Designing an antibody against an ABM domain protein

The target is an ABM domain-containing protein from the Terrabacteria group, and the sequence used may be just one domain of it.

Target sequence: MPFMIRFDQGTVTVEQYHAINQGLEDAGQGNPVGREYHVGYIEDDGRLSVVDIWDSMENFETFGETLLPVLEAVGADAGEPRILPVDNIILGQ

The binder is an antibody Fv, starting from: VH: EVQLQQSGVELVRAGSSVKMSCKASGYDFIKHRMNWVKQRPGQGLEWIGYNAPIFSYTTYNEKFKGKTTLTVDKSSNTAYMQLRSLTSEDSAVYFCARGGRKDKRNRWDYWGQGTTLTVSS VL: DIQMTQIPSSLSASLGDRVSISCRASQDIDDDLNWYQQKPDGTIKLLIYFADNLQSGVPSRFSGSGSGTDYSLTISNLEQEDIATYFCQQDYDNTATFGGGTKLEIK

Predicted complex (target, then binder):
């Protein structure tokens, strides 16, 4: 059962978001197993928030082993994720 | 060596609360879930819930929501379970158990020794 | 809520015997089924995970089988140390449910 993960409670800047993505790429986790979809979006106040779709909580937790050191190295505060079960996904064209 | 060391026997009065602990050693604490399980005398095993320390979230068996609070202290590699509003139905042995991740075929490979709780009227 | 039905609830057998314990899930659990042993002193250890994988350090006389909703644990060549209660457990949908247990005695 897939889960939606929202990182919208932190203080990540657009610059930090790009540094995080580079750090993930450098660790071989730019396209991690189990992440079906990733959206980085800009809040009205300029902060960067994230919505992910993960195929399982287990794969998301495994990704955390890479994500947390990368966040620490960048000095970014992504906040606690909100975790929501997915009822349905409709793919676009 | 992986070890889960649980706190000692608890004898408490009905209506009070108790908090028991499960101290982990021998592995990277944040990389594994910590499950909690209840076993009444002569009965089977009942899953209470888990903490996932890596993202600081908790999942509960619906039956135990409101009765239990599961927390972790990452700095001491310790998981805690608090039980509130104790009744005789809460008298049991409580186990902690380390959970796996999907890439390791999700299994509970190490268990604590259990903490016996007796609730007196 | 996934229900786990485990039979028999108790079992008496002789040294050297082969026994099997059955576990049925109320829905397909995609082989996400584990088996545990609880010794008389209360200690619990993992025997089998993901239906048929033997945990490291567990004797090969233990084996698991099944798929979908129906699973079994087989113990060959019973030894005195196998006196225990055995539990199946599903861990499929971010929840966990145990079977009622099977108490094994050696006569």
């Amino acid at each position: 059962m897939p889960f939606m993960i929202r990182f919208d409670q932190g203080t990540v800047t657009v610059e930090q978001y790009h540094a995080i993505n580079q750090g993930l790429e450098d660790a071989g986790q730019g396209n991690p197993v189990g992440r079906e979809y990733h959206v980085g979006y800009i809040e009205d106040d300029g902060r960067l928030s994230v919505v992910d779709i993960w195929d399982s909580m287990e794969n998301f937790e495994t990704f955390g082993e890479t994500l947390l050191p990368v966040l620490e190295a960048v000095g970014a505060d992504a906040g606690e994720p909100r975790i929501l079960p997915v009822d349905n996904i409709i793919l676009g064209q | 060596e992986v070890q889960l060391q649980q706190s000692g026997v608890e004898l408490v009065r009905a209506g009070s609360s108790v908090k028991m602990s499960c101290k982990a050693s021998g592995y990277d604490f944040i990389k594994h879930r910590m499950n909690w399980v209840k076993q009444r005398p002569g009965q089977g095993l009942e899953w209470i819930g888990y903490n996932a320390p890596i993202f600081s979230y908790t999942t509960y068996n619906e039956k135990f929501k409101g009765k239990t609070t599961l927390t972790v202290d990452k700095s001491s590699n310790t998981a805690y379970m608090q039980l509130r509003s104790l009744t005789s139905e809460d008298s049991a042995v409580y186990f902690c158990a380390r959970g796996g991740r999907k890439d390791k075929r999700n299994r509970w490979d190490y268990w604590g020794q259990g903490t016996t709780l007796t609730v007196s009227s | 809520d996934i229900q786990m039905t485990q039979i028999p609830s108790s079992l008496s057998a002789s040294l050297g015997d082969r026994v099997s314990i059955s576990c049925r899930a109320s829905q397909d659990i995609d082989d996400d089924l584990n088996w545990y042993q609880q010794k008389p002193d209360g200690t619990i250890k993992l025997l089998i995970y993901f239906a048929d994988n033997l945990q490291s350090g567990v004797p090969s006389r233990f084996s698991g089988s099944g798929s979908g909703t129906d699973y079994s644990l087989t113990i060959s060549n019973l030894e005195q140390e196998d006196i225990a209660t055995y539990f199946c457990q599903q861990d499929y949908d971010n929840t966990a449910t145990f079977g009622g247990g099977t108490k094994l005695e050696i006569k």

The site centres on a helical stretch bearing the acidic E58, E61 and E65, beside a hydrophobic patch that includes M57, F60, L68, P81 and I83. Target residues have no prefix, while H: and L: mark the antibody's heavy and light chains, each numbered sequentially. All structures and outcomes here are computed predictions, not measurements, and real binding may differ.

At the start, H:R33 forms salt bridges with E58 and E61, and H:R101 with E65. From CDR-H2, H:I54, H:F55 and H:Y57 cover the hydrophobic patch. Each variant is made from the best design so far and compared with it, and its mutations carry forward only if predicted binding is stronger.

What happens with H:I54F, H:F55Y and H:R101Y? Predicted binding is much weaker. Originally H:I54 lies along the helix, H:F55 rests against F60 and P81, and H:R101 pairs with E65. The variant cannot be placed reliably, so crowding by the larger CDR-H2 side chains is only a guess.

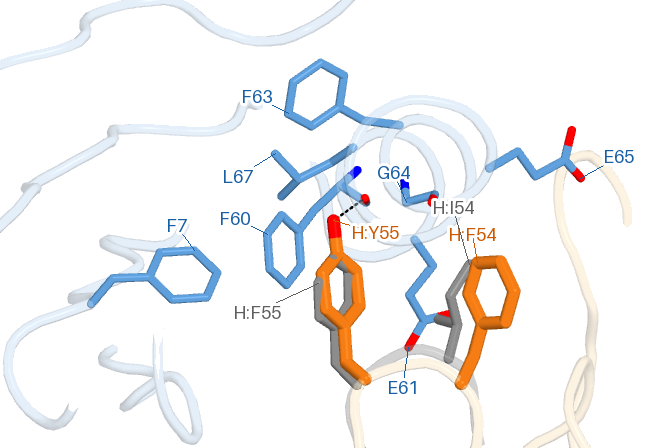
H:F55Y and H:I54F are shown with old side chains in gray, new ones in orange, and target residues including F60, E61 and G64 in blue. In every panel, a dashed line is a polar contact in that particular model; a bond that most other predictions lack is treated as absent in the text.

How about H:K31Y with L:N94D? Predicted binding is stronger, and both mutations are kept. The tyrosine lies against E65 as the lysine did, while L:D94 gives up the asparagine's contact with F3. Elsewhere, some packing on the glutamates is lost, but H:F55 reaches L68, and salt bridges join H:K74 to E80 and H:R105 to E61. The gain may come from this resettling of the interface.

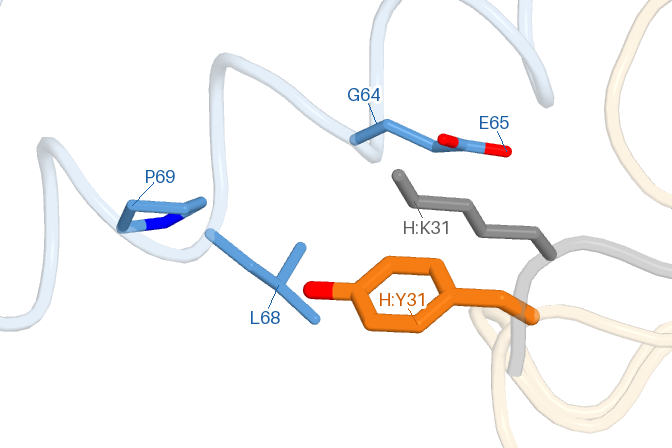
H:K31Y is shown beside G64, E65, L68 and P69.

What should we expect from H:Y57V and H:R105H? They leave predicted binding far weaker, with no dependable structure. H:Y57 had covered M57 and I83, while H:R105 paired with E61 and hydrogen bonded to T62. Valine may be too short for the first job, and the mostly neutral histidine ill suited to the second.

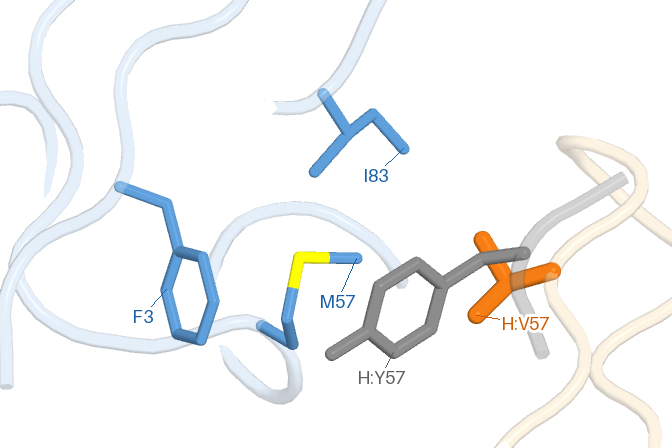
H:Y57V is shown with F3, M57 and I83.

How do H:Y31F, H:F55I, H:R101K and H:K102N fare together? Predicted binding is much weaker. H:F55 had nestled among F7, F60, G64, L68 and P81, and the other three residues all met E65. Losing the flat ring at H:55 could matter, but the new arrangement is uncertain and no single mutation can be blamed.

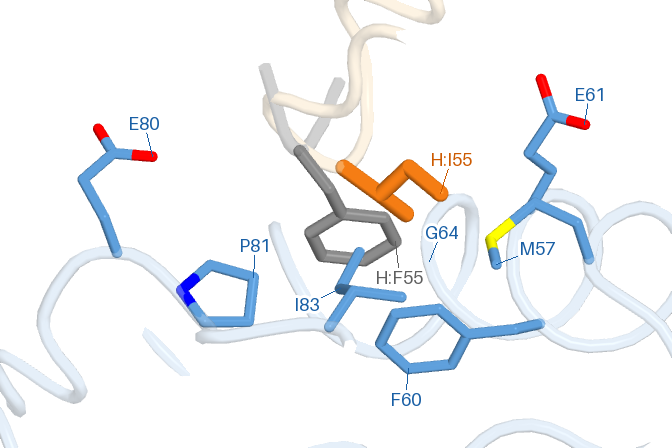
H:F55I appears near F60, G64, P81 and I83.

What follows from H:F55W, L:D30S, L:D32N and L:Q55E? The result is stronger predicted binding, and all four carry forward. Tryptophan keeps the phenylalanine's contacts, adds E61, and hydrogen bonds to the backbone of F60, which phenylalanine's ring cannot do. G64, having no side chain, probably leaves it room. The light chain positions make no lasting contact before or after, so tryptophan is the likeliest contributor, though it is not tested alone.

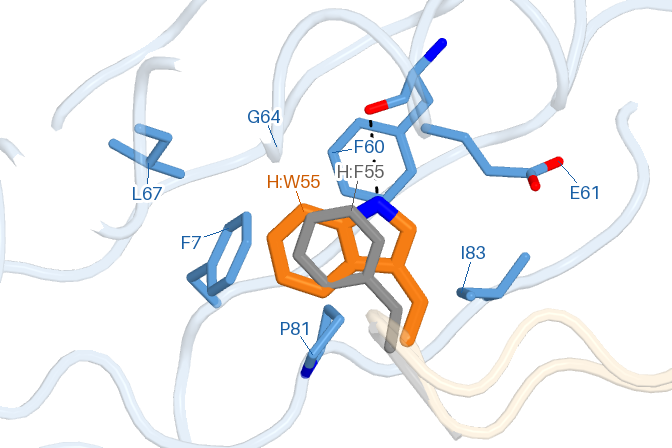
H:F55W is shown among F7, F60, E61, G64 and P81.

Where do H:Y31L and H:R33K take us? Predicted binding becomes far weaker, and the complex cannot be modelled with confidence. H:Y31 had rested on E65, and H:R33 had both packed against E61 and paired with its charge. Lysine stays positive but lacks arginine's broad, flat tip, which may be needed here.

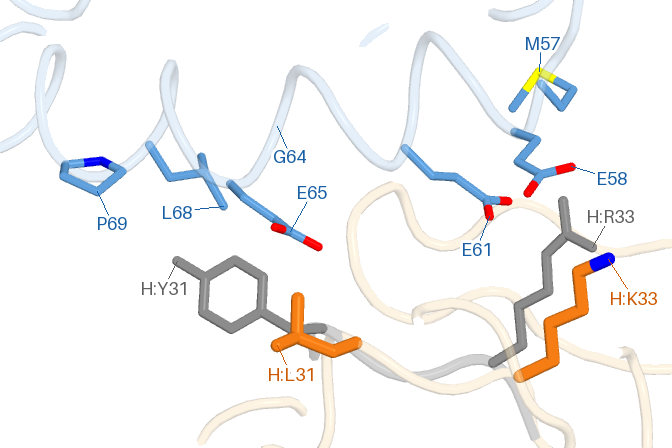
H:R33K and H:Y31L appear with E58, E61, E65 and L68.

And H:Y31K, H:R101F and H:K104D? This variant has weaker predicted binding. H:K31 only grazes E65, where tyrosine had packed, and H:F101 keeps contact with E65 but loses the salt bridge. H:104 stays off the target, although turning it negative near an acidic surface may also cost something.

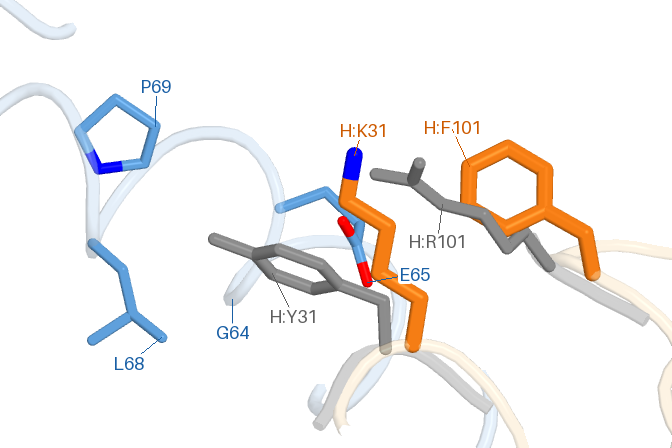
H:Y31K and H:R101F are shown near E65, L68 and P69.

What do H:Y50N, H:W55F and H:K102H do? They make predicted binding weaker. H:N50 loses the tyrosine's light touch on M57 and E61, and H:H102 holds E65 but no longer T62. Phenylalanine at H:55 gives up F7, E61 and the bond to the F60 backbone, which fits a preference for tryptophan.

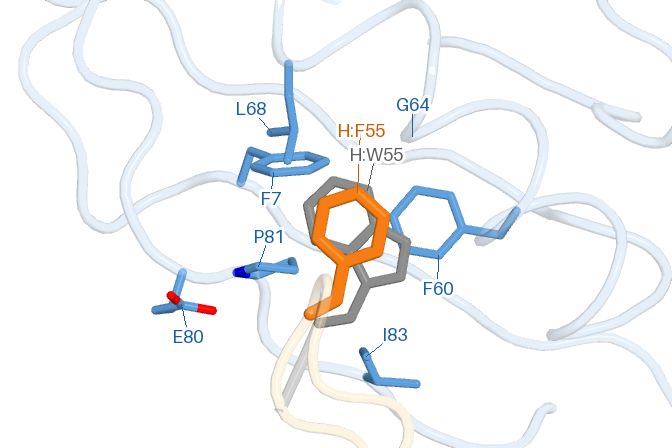
H:W55F is shown with F7, F60, L68 and P81.

What if H:W55F comes with H:Y31K and H:R105S? Now predicted binding is much weaker. H:K31 still meets E65, but the hydrogen bond to F60 goes again. Serine also replaces none of H:R105's salt bridges to E61 and E65 or its hydrogen bond to T62, which may explain the larger drop.

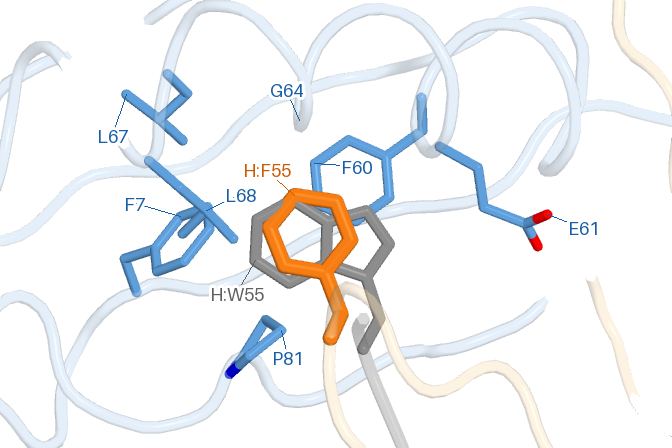
H:W55F appears among F7, F60, G64, L67 and P81.

How does the design respond to H:N106M and L:D91N? Predicted binding is essentially unchanged, so neither is kept. These positions, in CDR-H3 and CDR-L3, make no sustained contact with the target in either form.

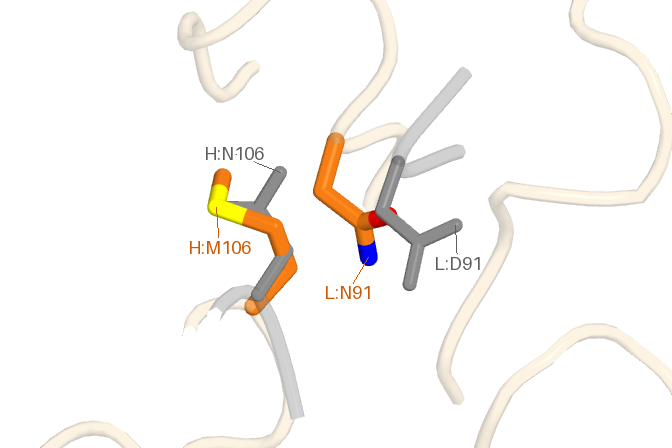
H:N106M and L:D91N are shown, with no target residue near enough to draw.

What about H:Y50M, H:S56A, H:Y57K and H:D103N? Far weaker predicted binding results, without a trustworthy pose. Three of the old residues only brushed the target, whereas H:Y57 lay against F3, M57 and I83. Putting a charge on that hydrophobic surface is a plausible cause.

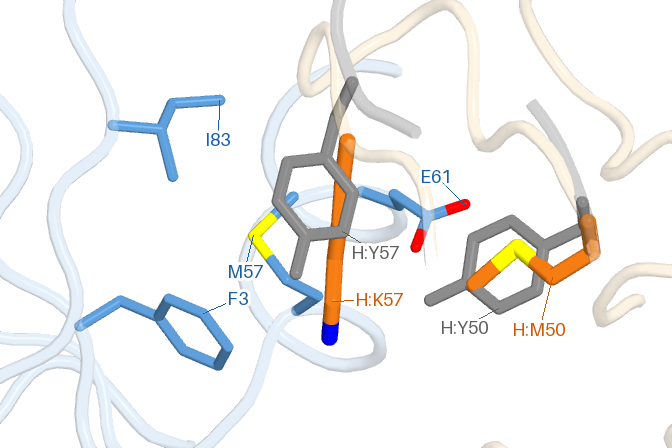
H:Y57K and H:Y50M are laid onto the earlier design's pose, beside F3, M57, E61 and I83.

Which way do H:Y31V, H:S56D and H:R101Y move things? Predicted binding stays about level, and the variant is set aside. Valine still contacts E65, and H:Y101 trades the salt bridge to E65 for a hydrogen bond, so arginine is not indispensable there. H:D56 brings a like charge near E80, which serine had only skimmed, but a new backbone hydrogen bond between H:D103 and E58 may help compensate.

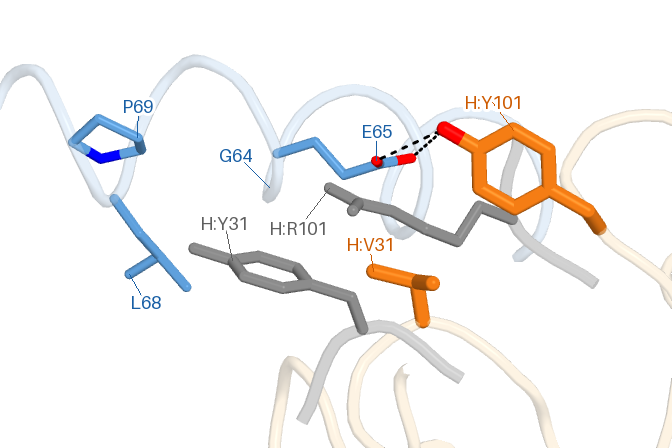
H:Y31V and H:R101Y appear beside G64, E65 and L68.

What comes of H:Y50A, H:K102Y and H:R105K? Predicted binding turns much weaker. H:Y102 packs against E61 and E65, where lysine met T62 and E65, but H:A50 and H:K105 fall out of contact, and L:D94 comes near the like-charged E58. The loss of H:R105's salt bridges suggests that positive charge alone does not reproduce arginine's hold.

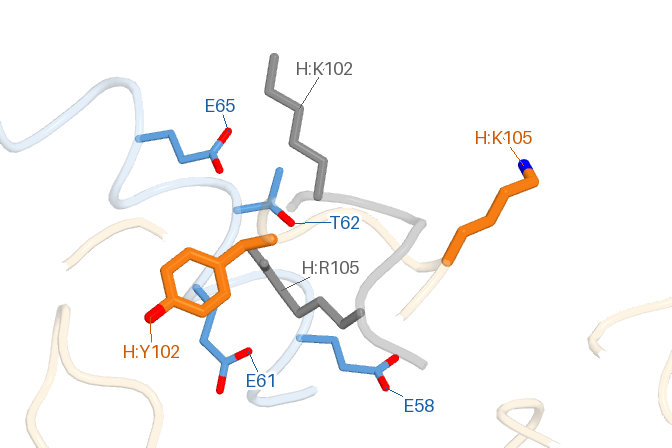
H:K102Y and H:R105K are shown with E58, E61, T62 and E65.

How would H:A52N, H:W55F, H:R101K and H:R105L do? Predicted binding is far weaker, and no reliable placement emerges. H:A52 had sat against E61, H:W55 had bonded to F60, and both arginines had paired with glutamates. Too much changes at once to separate the causes.

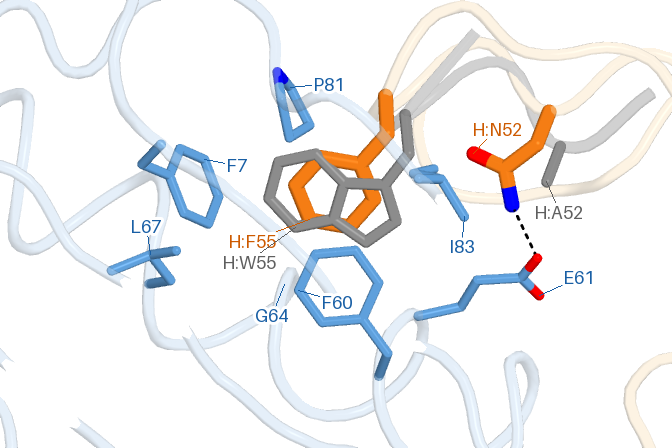
H:W55F and H:A52N appear near F60, E61, G64 and P81.

What if H:N106M and L:D91N return alongside H:R107A? Predicted binding is stronger, making this the best design so far. H:M106 now rests on E58, which asparagine did not reach, while H:R105 withdraws to a glancing contact and H:K102 stops packing on E65. Since the other two mutations were neutral as a pair, H:R107A makes the difference in this setting. Neither residue at H:107 holds the target, so alanine probably acts by letting CDR-H3 settle differently.

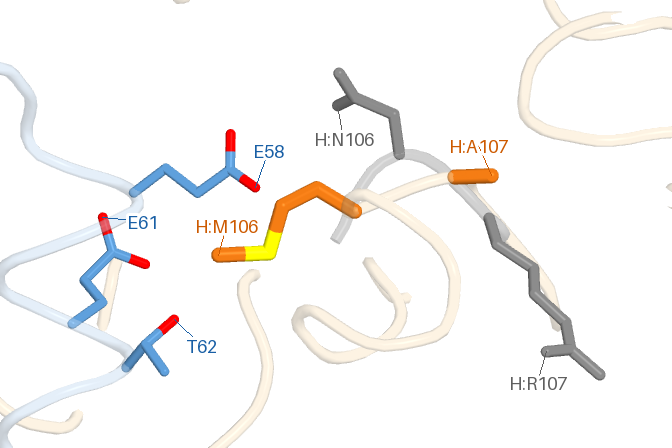
H:N106M and H:R107A are shown with E58, E61 and T62.

On this background, what do H:W55F, L:D93G and L:D94G bring? They bring weaker predicted binding. The light chain glycines remove only a faint touch of L:D94 on M57. Phenylalanine loses F7, I83 and the hydrogen bond to F60, again pointing to the value of tryptophan.

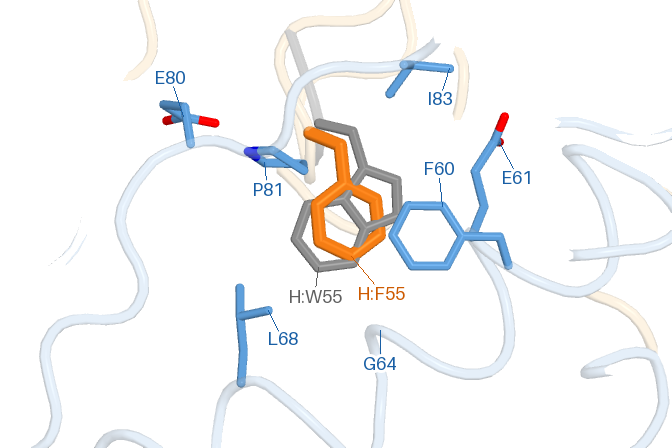
H:W55F is shown near F60, E61, L68, P81 and I83.

What is the effect of H:I54V, H:Y57W, H:R105S and L:D94Y? Predicted binding comes out weaker. Valine keeps isoleucine's partners, H:W57 adds F3 to M57 and I83, and the other two positions had little contact to lose. The salt bridge from H:K74 to E80 disappears, but otherwise the contacts do not explain the result.

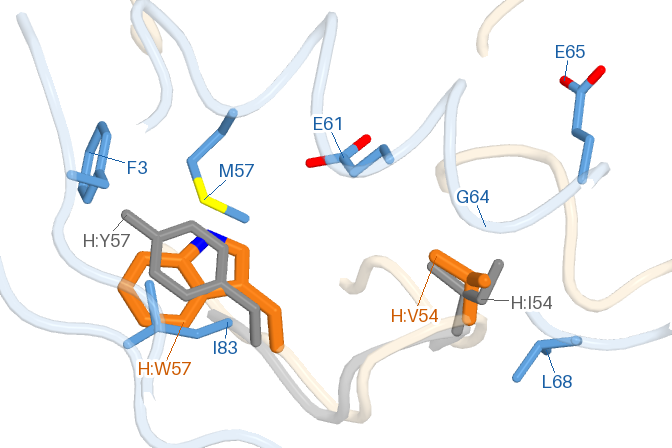
H:I54V and H:Y57W appear with F3, M57, E61, L68 and I83.

How do H:Y31R and H:A52I turn out? Predicted binding is much weaker. H:R31 adds a salt bridge to E65 and H:I52 reaches M57 as well as E61, yet H:W55 no longer packs against E61, nor H:R101 against E65. The bulkier isoleucine may push its neighbours out of position, outweighing the new contacts.

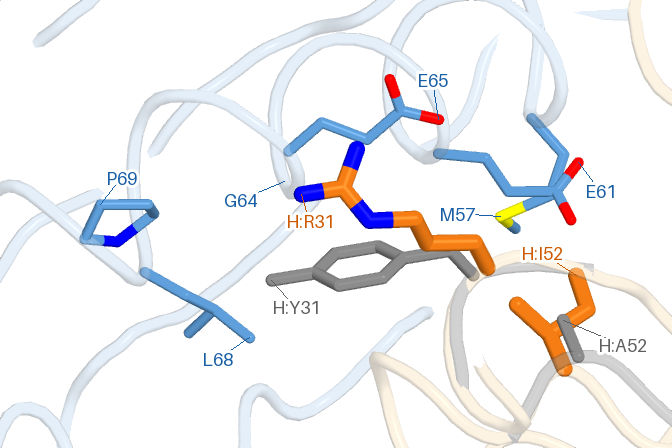
H:Y31R and H:A52I are shown beside M57, E61 and E65.

The best design overall carries H:K31Y, H:F55W, H:N106M, H:R107A, L:D30S, L:D32N, L:Q55E, L:D91N and L:N94D. Its predicted binding is far stronger than the starting design's, and its interface is modelled with confidence.

Final sequence: VH: EVQLQQSGVELVRAGSSVKMSCKASGYDFIYHRMNWVKQRPGQGLEWIGYNAPIWSYTTYNEKFKGKTTLTVDKSSNTAYMQLRSLTSEDSAVYFCARGGRKDKRMAWDYWGQGTTLTVSS VL: DIQMTQIPSSLSASLGDRVSISCRASQDISDNLNWYQQKPDGTIKLLIYFADNLESGVPSRFSGSGSGTDYSLTISNLEQEDIATYFCQQNYDDTATFGGGTKLEIK

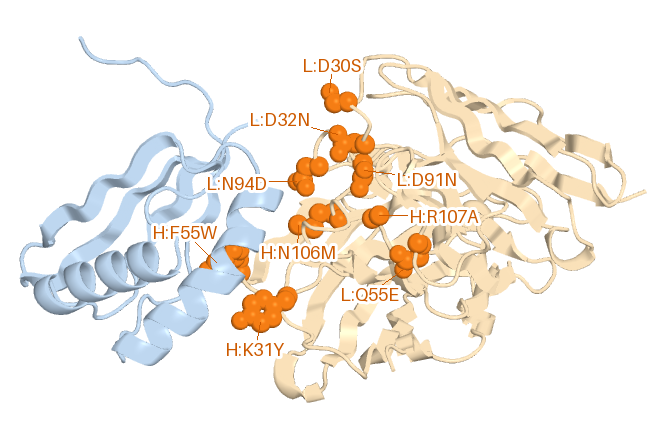
The whole final complex is shown with the target in pale blue, the binder in pale orange, and side chains that differ from the start as orange spheres.

So what does this target want? On the hydrophobic patch, the predictions favor tryptophan at H:55, spanning F7, G64, L68 and P81 and bonding to the F60 backbone, flanked by isoleucine at H:54 and tyrosine at H:57. Along the acidic helix, they favor arginine at H:33 for E61, an uncharged packing residue such as tyrosine at H:31, and a side chain at H:101 that can bond to E65. H:K102 meets T62, framework H:K74 pairs with E80, and methionine at H:106 reaches E58 when H:107 is alanine.

The predictions discourage shrinking H:W55, enlarging H:A52, removing the ring at H:57, and swapping interface arginines for lysine. Every variant replacing H:R105 also has weaker predicted binding, although that residue ends up with little contact. Because these mutations came in groups, each warning is an inference.